Designing a nanobody against Mlc titration factor A

The target is Mlc titration factor A from Pseudomonadota: MRNGEANGRPPLPPGIPTAEWQQVLLASYDAFCAAVDRADDGGEETVFDPYAAENPGEFFAVMSEAFFETPQRLRAEFPDLYANLARFYRQDPATRMWPAGSAAPG

The starting nanobody, numbered sequentially rather than by an antibody scheme: QVQLVESGGGSVQAGGSLRLSCAASGSTFGIEAVGWFRQAPGKEREGVAALRLFAGTPYYANSVKGRFTVSLDNAKNTVYLQMNSLKPEDTALYYCAARDHFGPGLREAEYWDYWGQGTQVTVSA

Computed backbone of the complex, before any changes:
Amino acid sequence: MRNGEANGRPPLPPGIPTAEWQQVLLASYDAFCAAVDRADDGGEETVFDPYAAENPGEFFAVMSEAFFETPQRLRAEFPDLYANLARFYRQDPATRMWPAGSAAPG
Amino acid sequence: QVQLVESGGGSVQAGGSLRLSCAASGSTFGIEAVGWFRQAPGKEREGVAALRLFAGTPYYANSVKGRFTVSLDNAKNTVYLQMNSLKPEDTALYYCAARDHFGPGLREAEYWDYWGQGTQVTVSA
Repeated sequence: MRNGEANGRPPLPPGIPTAEWQQVLLASYDAFCAAVDRADDGGEETVFDPYAAENPGEFFAVMSEAFFETPQRLRAEFPDLYANLARFYRQDPATRMWPAGSAAPG
Repeated sequence: QVQLVESGGGSVQAGGSLRLSCAASGSTFGIEAVGWFRQAPGKEREGVAALRLFAGTPYYANSVKGRFTVSLDNAKNTVYLQMNSLKPEDTALYYCAARDHFGPGLREAEYWDYWGQGTQVTVSA
């Protein structure tokens, strides 16, 4: 397993074990690359833009954006990555699509 | 730079098995994936099986799924291809390959950087 290098890998977050963070990110990235390959072989199109597979740094950037913008989609596609992001940001937006203590908007 | 040397090729009757080995030497720093390609006469080189080193989930071409297994022995820097239930259409020159970048496209030869010299596999009917 490679450690972070100047090749597009994201910086390591504080407070989460380096090996655990890297393992989850890279396993999720590998799964996404496999999904892109299957779509290129005539399978179903990927849920996220295949450009996110360019490198793990790009993948992390797209999935971090998805964590805040489309969190239920991220959790469905990459549950372990979602769980790590929820630990890091101390938020669980896929279960709180509405403001805390309010009725869901119409 | 990484250098790749294949071995284990040969002739076998249909239904038989062979195990190919690919010894990696030199610098393996920065290698992100290893794998096997093959080229039959008159055909383009095609991806057979591959591993991303960081994740370990193998890719297989549809034509070999369930029959071929790719594996890596990190202690020996050696990539293997176990080929079972061989068919005459598996006859080809088999190449070990490595790449030093991320991205999809494991089946496309143009996205691989380092190549061995090849080992012949011949499967007779």

Every structure and binding outcome here is a computed prediction, not a measurement.

1. Problem: Binder A55 in CDR2 rests on target D30, and F102 in CDR3 on target Y29, N55 and P56. What follows from A to N at position 55 and F to D at position 102? Solution: The pair is predicted to be strongly deleterious, leaving no reliable binding arrangement. A carboxylate probably substitutes poorly for a ring beside tyrosine and proline, though either change could be responsible.

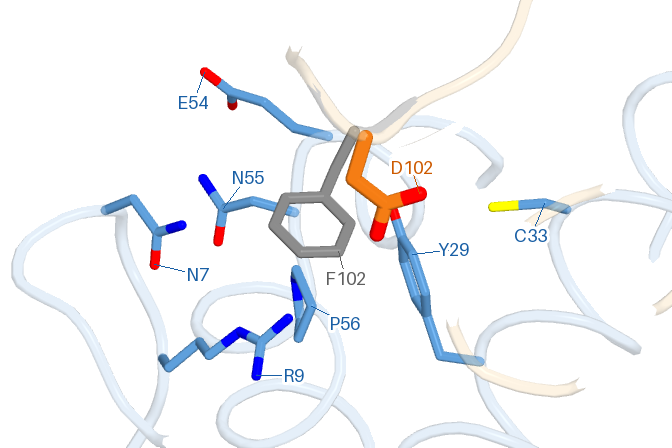
F to D at position 102, overlaid on the earlier pose near target Y29, N55 and P56, with the old side chain gray, the new orange and the target blue. Dashes in these pictures mark polar contacts in a single prediction; the text counts only contacts that most of the models share.

2. Problem: In CDR3, G103 hydrogen-bonds through its backbone to target Y29, while L106 grazes target D37. How do G to H at position 103 and L to H at position 106 fare? Solution: They are expected to hurt badly, and no convincing complex forms. Histidine may crowd a close approach that glycine allows.

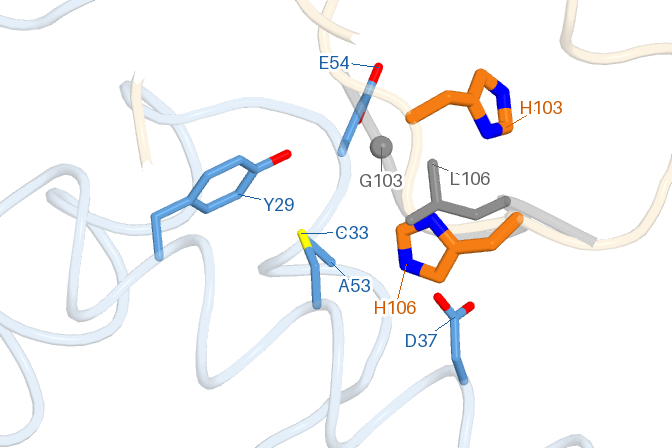
Histidines at 103 and 106, overlaid on the earlier pose near target Y29 and D37.

3. Problem: G30 in CDR1 has no lasting target contact, whereas F102 lies against target Y29, N55 and P56. What about G to T at position 30 with F to E at position 102? Solution: This variant is computed to be highly unfavorable, its placement uncertain. A longer acid seemingly replaces the ring no better, although losing glycine may also matter.

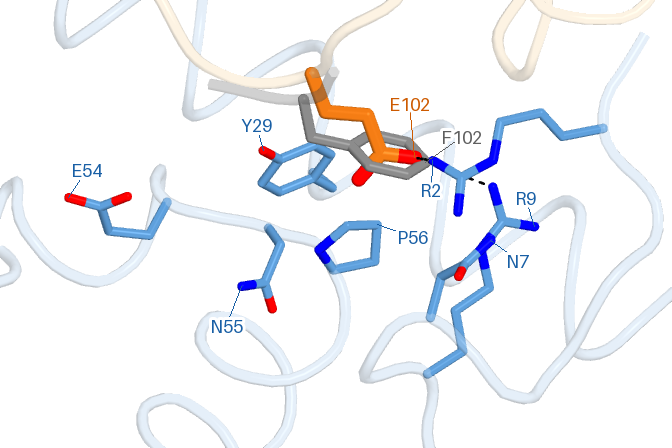
F to E at position 102, with target Y29, N55 and P56.

4. Problem: F54 in CDR2 covers target L26, Y29 and D30, and F102 meets Y29, N55 and P56. What comes of F to L at position 54 and F to W at position 102? Solution: The result is predicted to be neutral, so the starting design stays. Binder L54 retains only L26, but W102 keeps all three partners, suggesting that another aromatic can serve there.

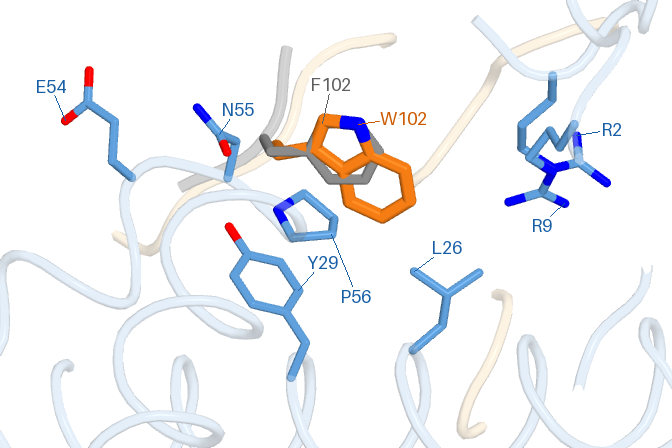
F to W at position 102, with target Y29, N55 and P56.

5. Problem: R52 in CDR2 touches target C33 and salt-bridges to D30, and L106 skims D37. What happens with R to Y at position 52 and L to I at position 106? Solution: These changes are predicted to be beneficial, giving the best design so far. Y52 lies across target D30, C33 and A34 and hydrogen-bonds to D37, which I106 now presses against. Binder F54 and A55 gain backbone bonds to D30. F102 trades target N55 for L26, and F54 leaves Y29. A closer fit along the helix plausibly outweighs the lost salt bridge.

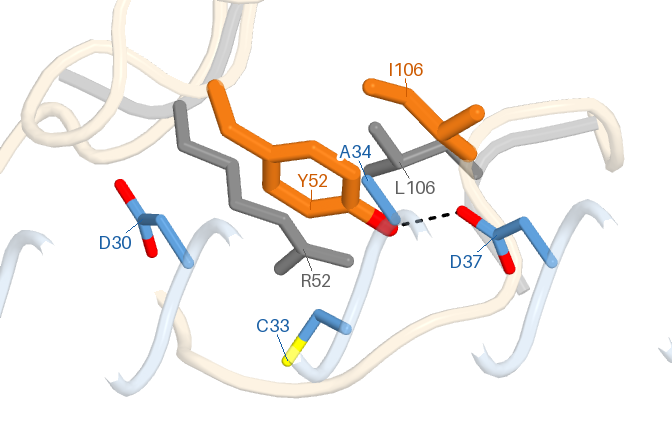
Tyrosine at 52 and isoleucine at 106, with target D30, C33, A34 and D37.

6. Problem: Y52 now spans target D30, C33, A34 and D37, while Y59 in CDR2 brushes D41. Where do Y to N at position 52 and Y to M at position 59 lead? Solution: The computed effect is severely unfavorable, with no dependable pose. Asparagine can hydrogen-bond but probably lacks tyrosine's reach and surface; methionine's share is unknown.

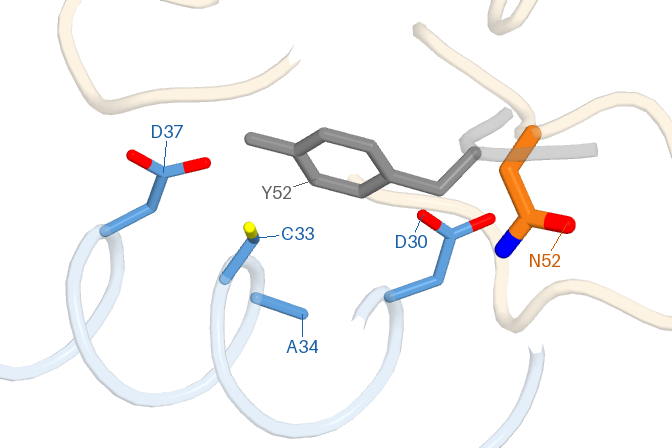
Y to N at position 52, overlaid on the earlier pose near target D30, C33, A34 and D37.

7. Problem: Binder G30 makes no regular contact, and Y59 only just reaches target D41. What of G to S at position 30 and Y to Q at position 59? Solution: Together they are expected to hurt greatly, leaving the binder's placement unresolved. The contacts do not explain this; either original residue might support loop shape.

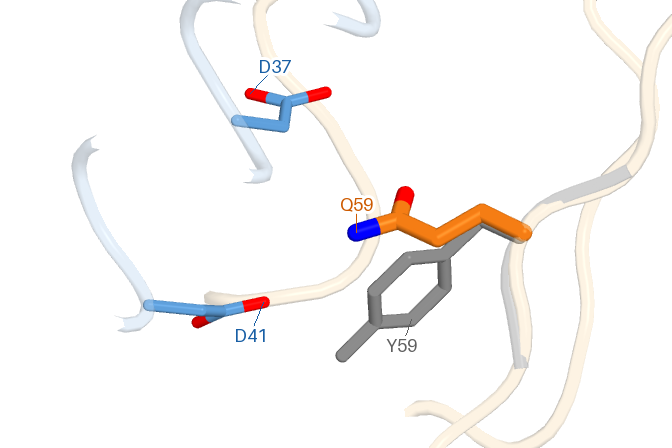
Y to Q at position 59, overlaid on the earlier pose near target D37 and D41.

8. Problem: F54 touches target L26 and D30, bonding to the latter through its backbone, and I106 leans on D37. How does F to Y at position 54 do alongside I to L at position 106? Solution: The variant is predicted to be neutral and is not kept. Y54 retains L26 and the backbone bond, while L106 scarcely reaches D37. The lighter packing apparently costs little here.

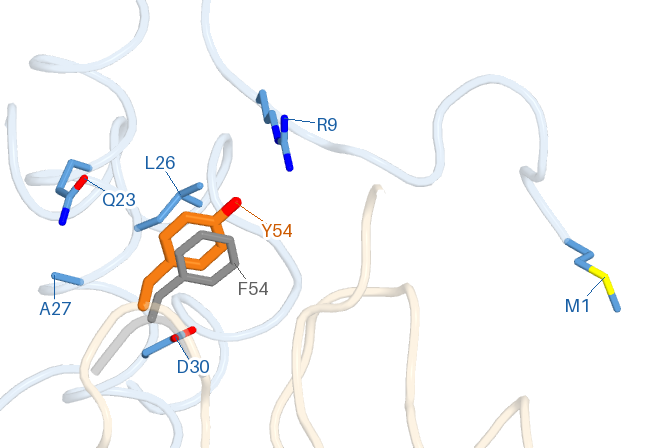
F to Y at position 54, with target L26 and D30.

9. Problem: Neither F29 nor G30 in CDR1 consistently touches the target. What results from F to D at position 29 and G to S at position 30? Solution: The changes are computed to be very unfavorable, yielding no credible complex. Contacts offer no explanation, but all three variants replacing binder G30 fare this way, so its flexibility may matter.

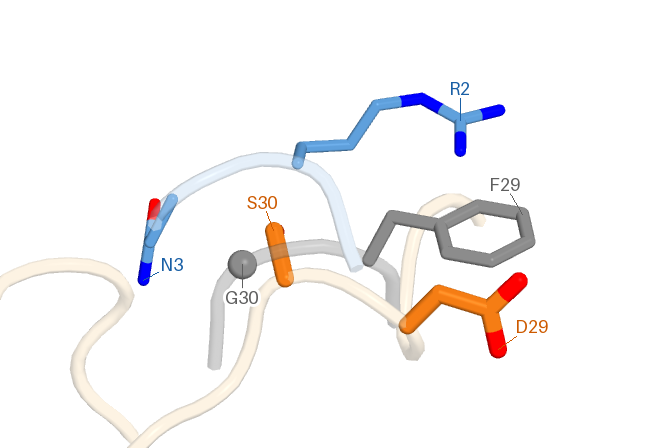
Aspartate at 29 and serine at 30, overlaid on the earlier pose near target R2 and N3.

10. Problem: F54 sits on target L26 and D30, and F102 on L26, Y29 and P56. What is the effect of F to V at position 54 and F to V at position 102? Solution: It is predicted to be deleterious. V54 keeps its partners and adds target A27, but V102 holds only Y29. Binder G103 loses its bond to Y29, and Y52 and P104 each lose some packing, despite new bonds to target R38 and D41. Valine at 102 is probably too small.

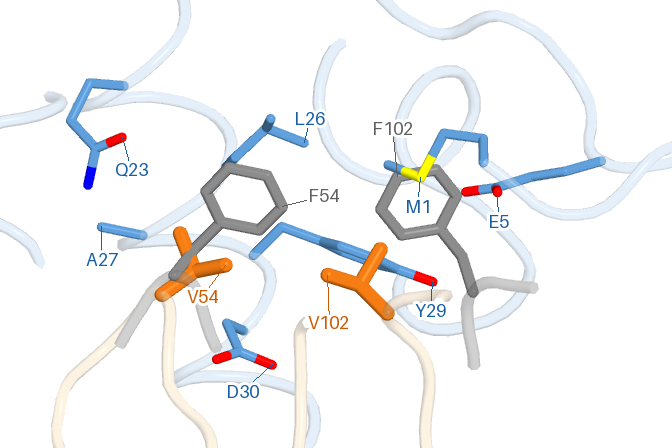
Valines at 54 and 102, with target L26, A27, Y29 and D30.

11. Problem: F102 contacts target L26, Y29 and P56, while P104 in CDR3 nestles against C33, V36 and A53. How do F to W at position 102 and P to L at position 104 turn out? Solution: They are expected to hurt severely, and no trustworthy pose emerges. Since tryptophan was tolerated in variant 4, suspicion falls on losing proline, whose compact ring may both fit this nonpolar patch and shape the loop.

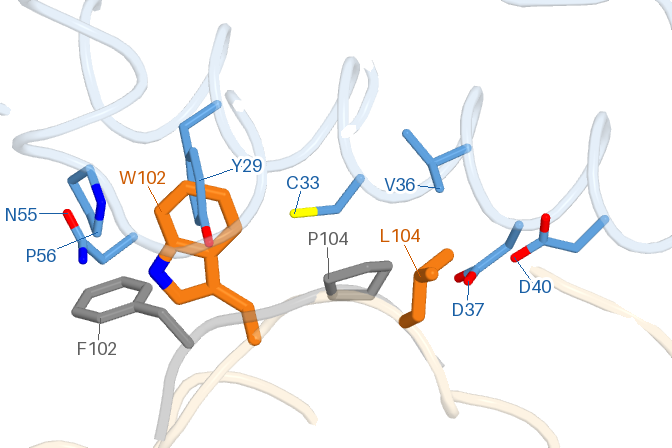
Tryptophan at 102 and leucine at 104, overlaid on the earlier pose near target Y29, C33, V36 and P56.

12. Problem: Binder F29 has no persistent contact, and R107 in CDR3 salt-bridges to target D41. What follows from F to Y at position 29 and R to Y at position 107? Solution: A strongly deleterious effect is predicted, with the docking left uncertain. Tyrosine cannot supply a positive charge to D41, a plausible cause, though the CDR1 change may contribute.

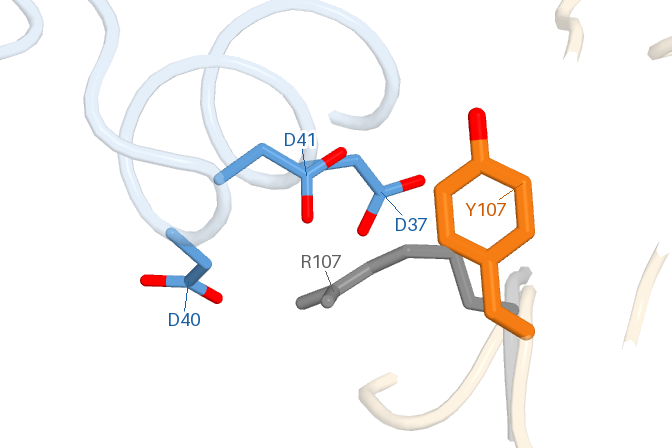
R to Y at position 107, overlaid on the earlier pose near target D37, D40 and D41.

13. Problem: F54 and A55 both bond to target D30 through their backbones, and also touch L26 and A31 respectively. What about F to T at position 54 and A to N at position 55? Solution: The pair is computed to be highly unfavorable, without a well-defined complex. Threonine offers L26 less nonpolar surface, and asparagine, also present in variant 1, may be too bulky at 55.

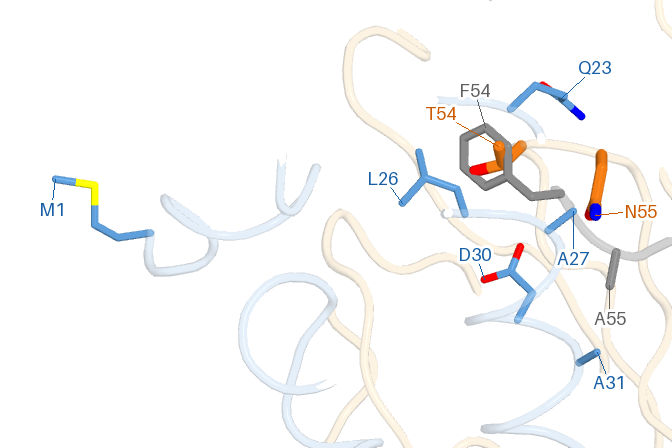
Threonine at 54 and asparagine at 55, with target L26, D30 and A31.

14. Problem: A55 lies against target D30 and A31, and R107 pairs with D41. What comes of A to S at position 55 and R to K at position 107? Solution: This variant is expected to help and becomes the best design so far. S55 touches target A27 and D30, keeping its backbone bond, K107 preserves the salt bridge, and binder L53 gains a backbone bond to D30. CDR2 may sit more snugly, but neither change can be credited alone.

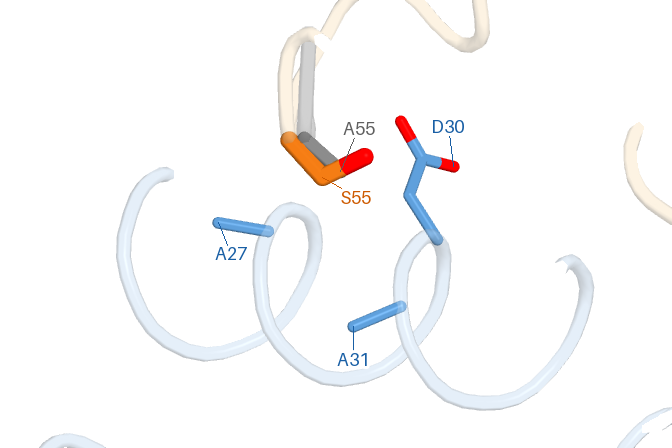
A to S at position 55, with target A27, D30 and A31.

15. Problem: F102 meets target L26, Y29 and P56, and P104 meets C33, V36 and A53. How do F to L at position 102 and P to K at position 104 fare? Solution: They are computed to be unfavorable. L102 trades target P56 for D30, and K104 leaves C33 but salt-bridges to E54. Binder L53, F54 and G103 each lose a backbone bond, suggesting that the new contacts come at the expense of fit.

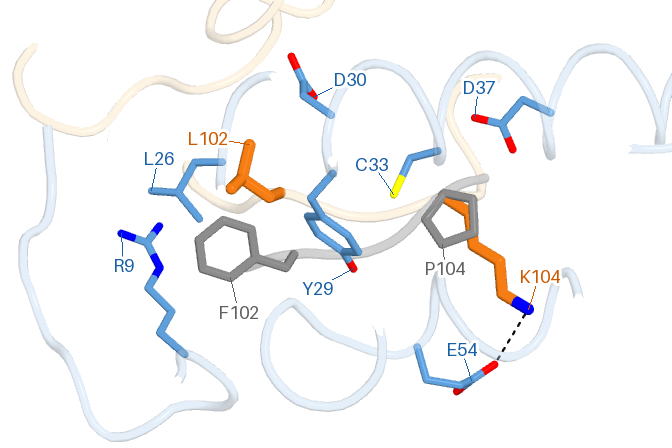
Leucine at 102 and lysine at 104, with target L26, Y29, D30, C33 and E54.

16. Problem: F54 rests on target L26 and makes backbone bonds to Q23 and D30, as G103 does to Y29. What happens with F to Y at position 54 and G to L at position 103? Solution: The predicted effect is sharply deleterious, and the binder finds no clear placement. Tyrosine was tolerated in variant 8, so the likelier cause is a side chain at 103, echoing variant 2.

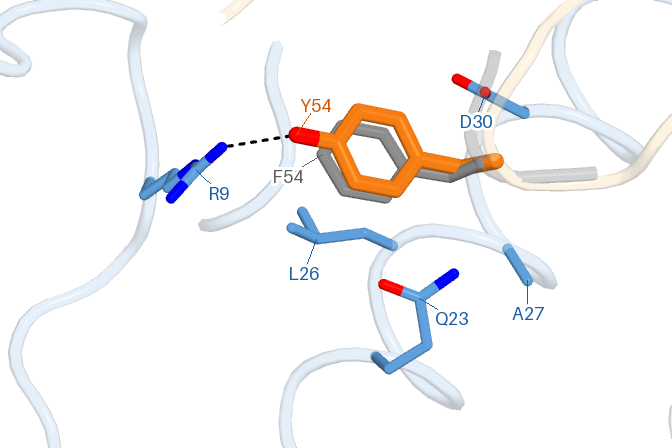
F to Y at position 54, with target Q23, L26 and D30.

17. Problem: L53 in CDR2 bonds through its backbone to target D30, while Y111 in CDR3 has no stable contact. What results from L to V at position 53 and Y to K at position 111? Solution: The changes are predicted to be beneficial, making this the best design so far. V53 keeps the bond and K111 stays off the target, so contacts do not explain the gain. Loop shape or added positive charge might.

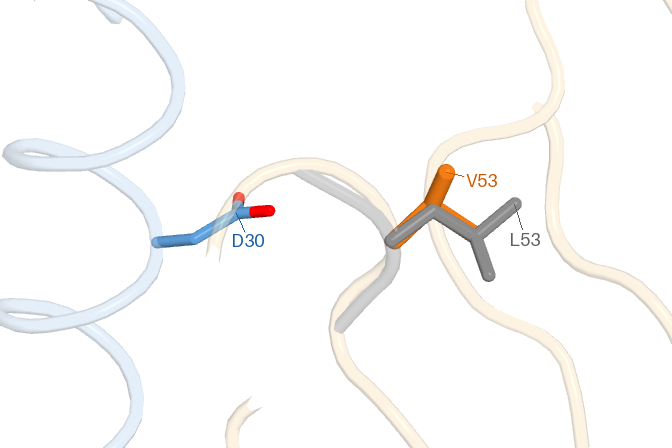
L to V at position 53, with target D30.

18. Problem: T57 in CDR2 touches target A34, and I106 now makes a backbone bond to D37. What of T to S at position 57 and I to L at position 106? Solution: The outcome is predicted to be neutral, and neither change is kept. S57 only brushes target D30, A31 and A34, and L106 grazes D37. Binder F102 gains contact with target R9, perhaps offsetting the looser fit.

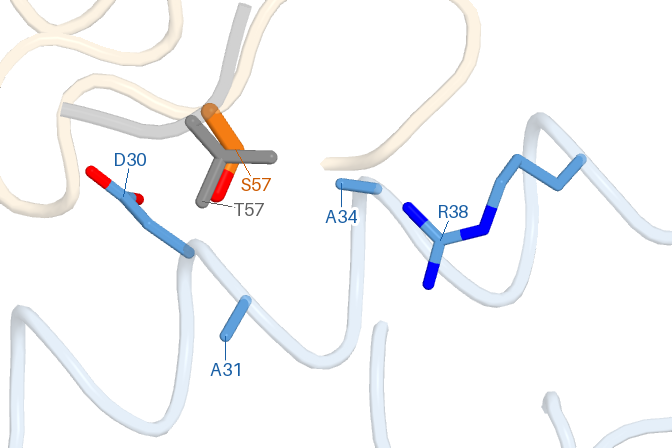
T to S at position 57, with target D30, A31 and A34.

19. Problem: P58 in CDR2 has no sustained contact, and I106 bonds to target D37. Where do P to T at position 58 and I to L at position 106 lead? Solution: They are expected to hurt. T58 gains no contact, and L106 again hardly reaches D37. Because that leucine appears in two neutral variants, losing proline's rigidity is the likelier reason.

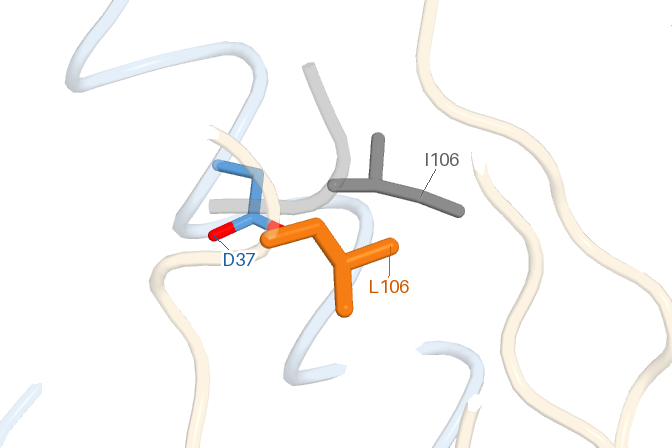
I to L at position 106, with target D37.

The best design overall is variant 17, which carries Y52, V53, S55, I106, K107 and K111. It is predicted to be far more favorable than the start, with moderate confidence in its interface.

Its sequence is: QVQLVESGGGSVQAGGSLRLSCAASGSTFGIEAVGWFRQAPGKEREGVAALYVFSGTPYYANSVKGRFTVSLDNAKNTVYLQMNSLKPEDTALYYCAARDHFGPGIKEAEKWDYWGQGTQVTVSA

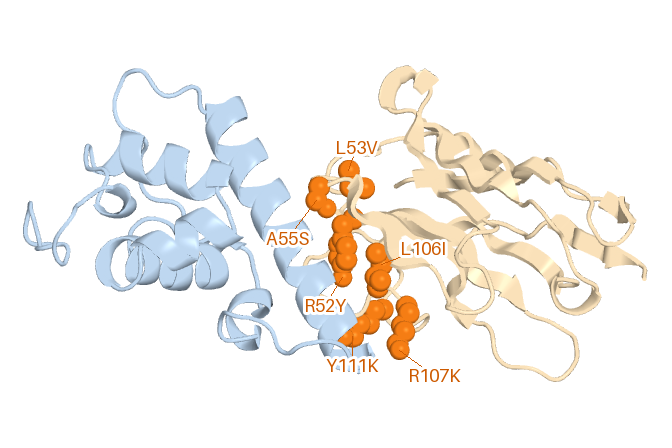
The final complex, with the target pale blue, the binder pale orange and side chains that differ from the start as orange spheres.

What does this target want? The predictions favor a binder that covers the helical surface from target Q23 to D41, pairing nonpolar packing with backbone hydrogen bonds to its aspartates. In CDR2, they favor tyrosine at 52 to span target D30 to D37, a ring or leucine at 54 against L26, and a small residue at 55, with the backbone of 53 to 55 bonding to D30. In CDR3, they favor an aromatic at 102 beside target Y29 and P56, glycine at 103, and proline at 104 against C33, V36 and A53. The backbones of G105 and I106 hold target D37, and a positive side chain at 107 meets D41.

The predictions argue against acids or smaller aliphatic residues at 102, bulk at 103, asparagine at 52 or 55, and losing the charge at 107. They also suggest leaving binder F29, G30, P58 and Y59 alone, although these scarcely touch the target, if at all. Because every variant pairs two changes, each preference remains an inference.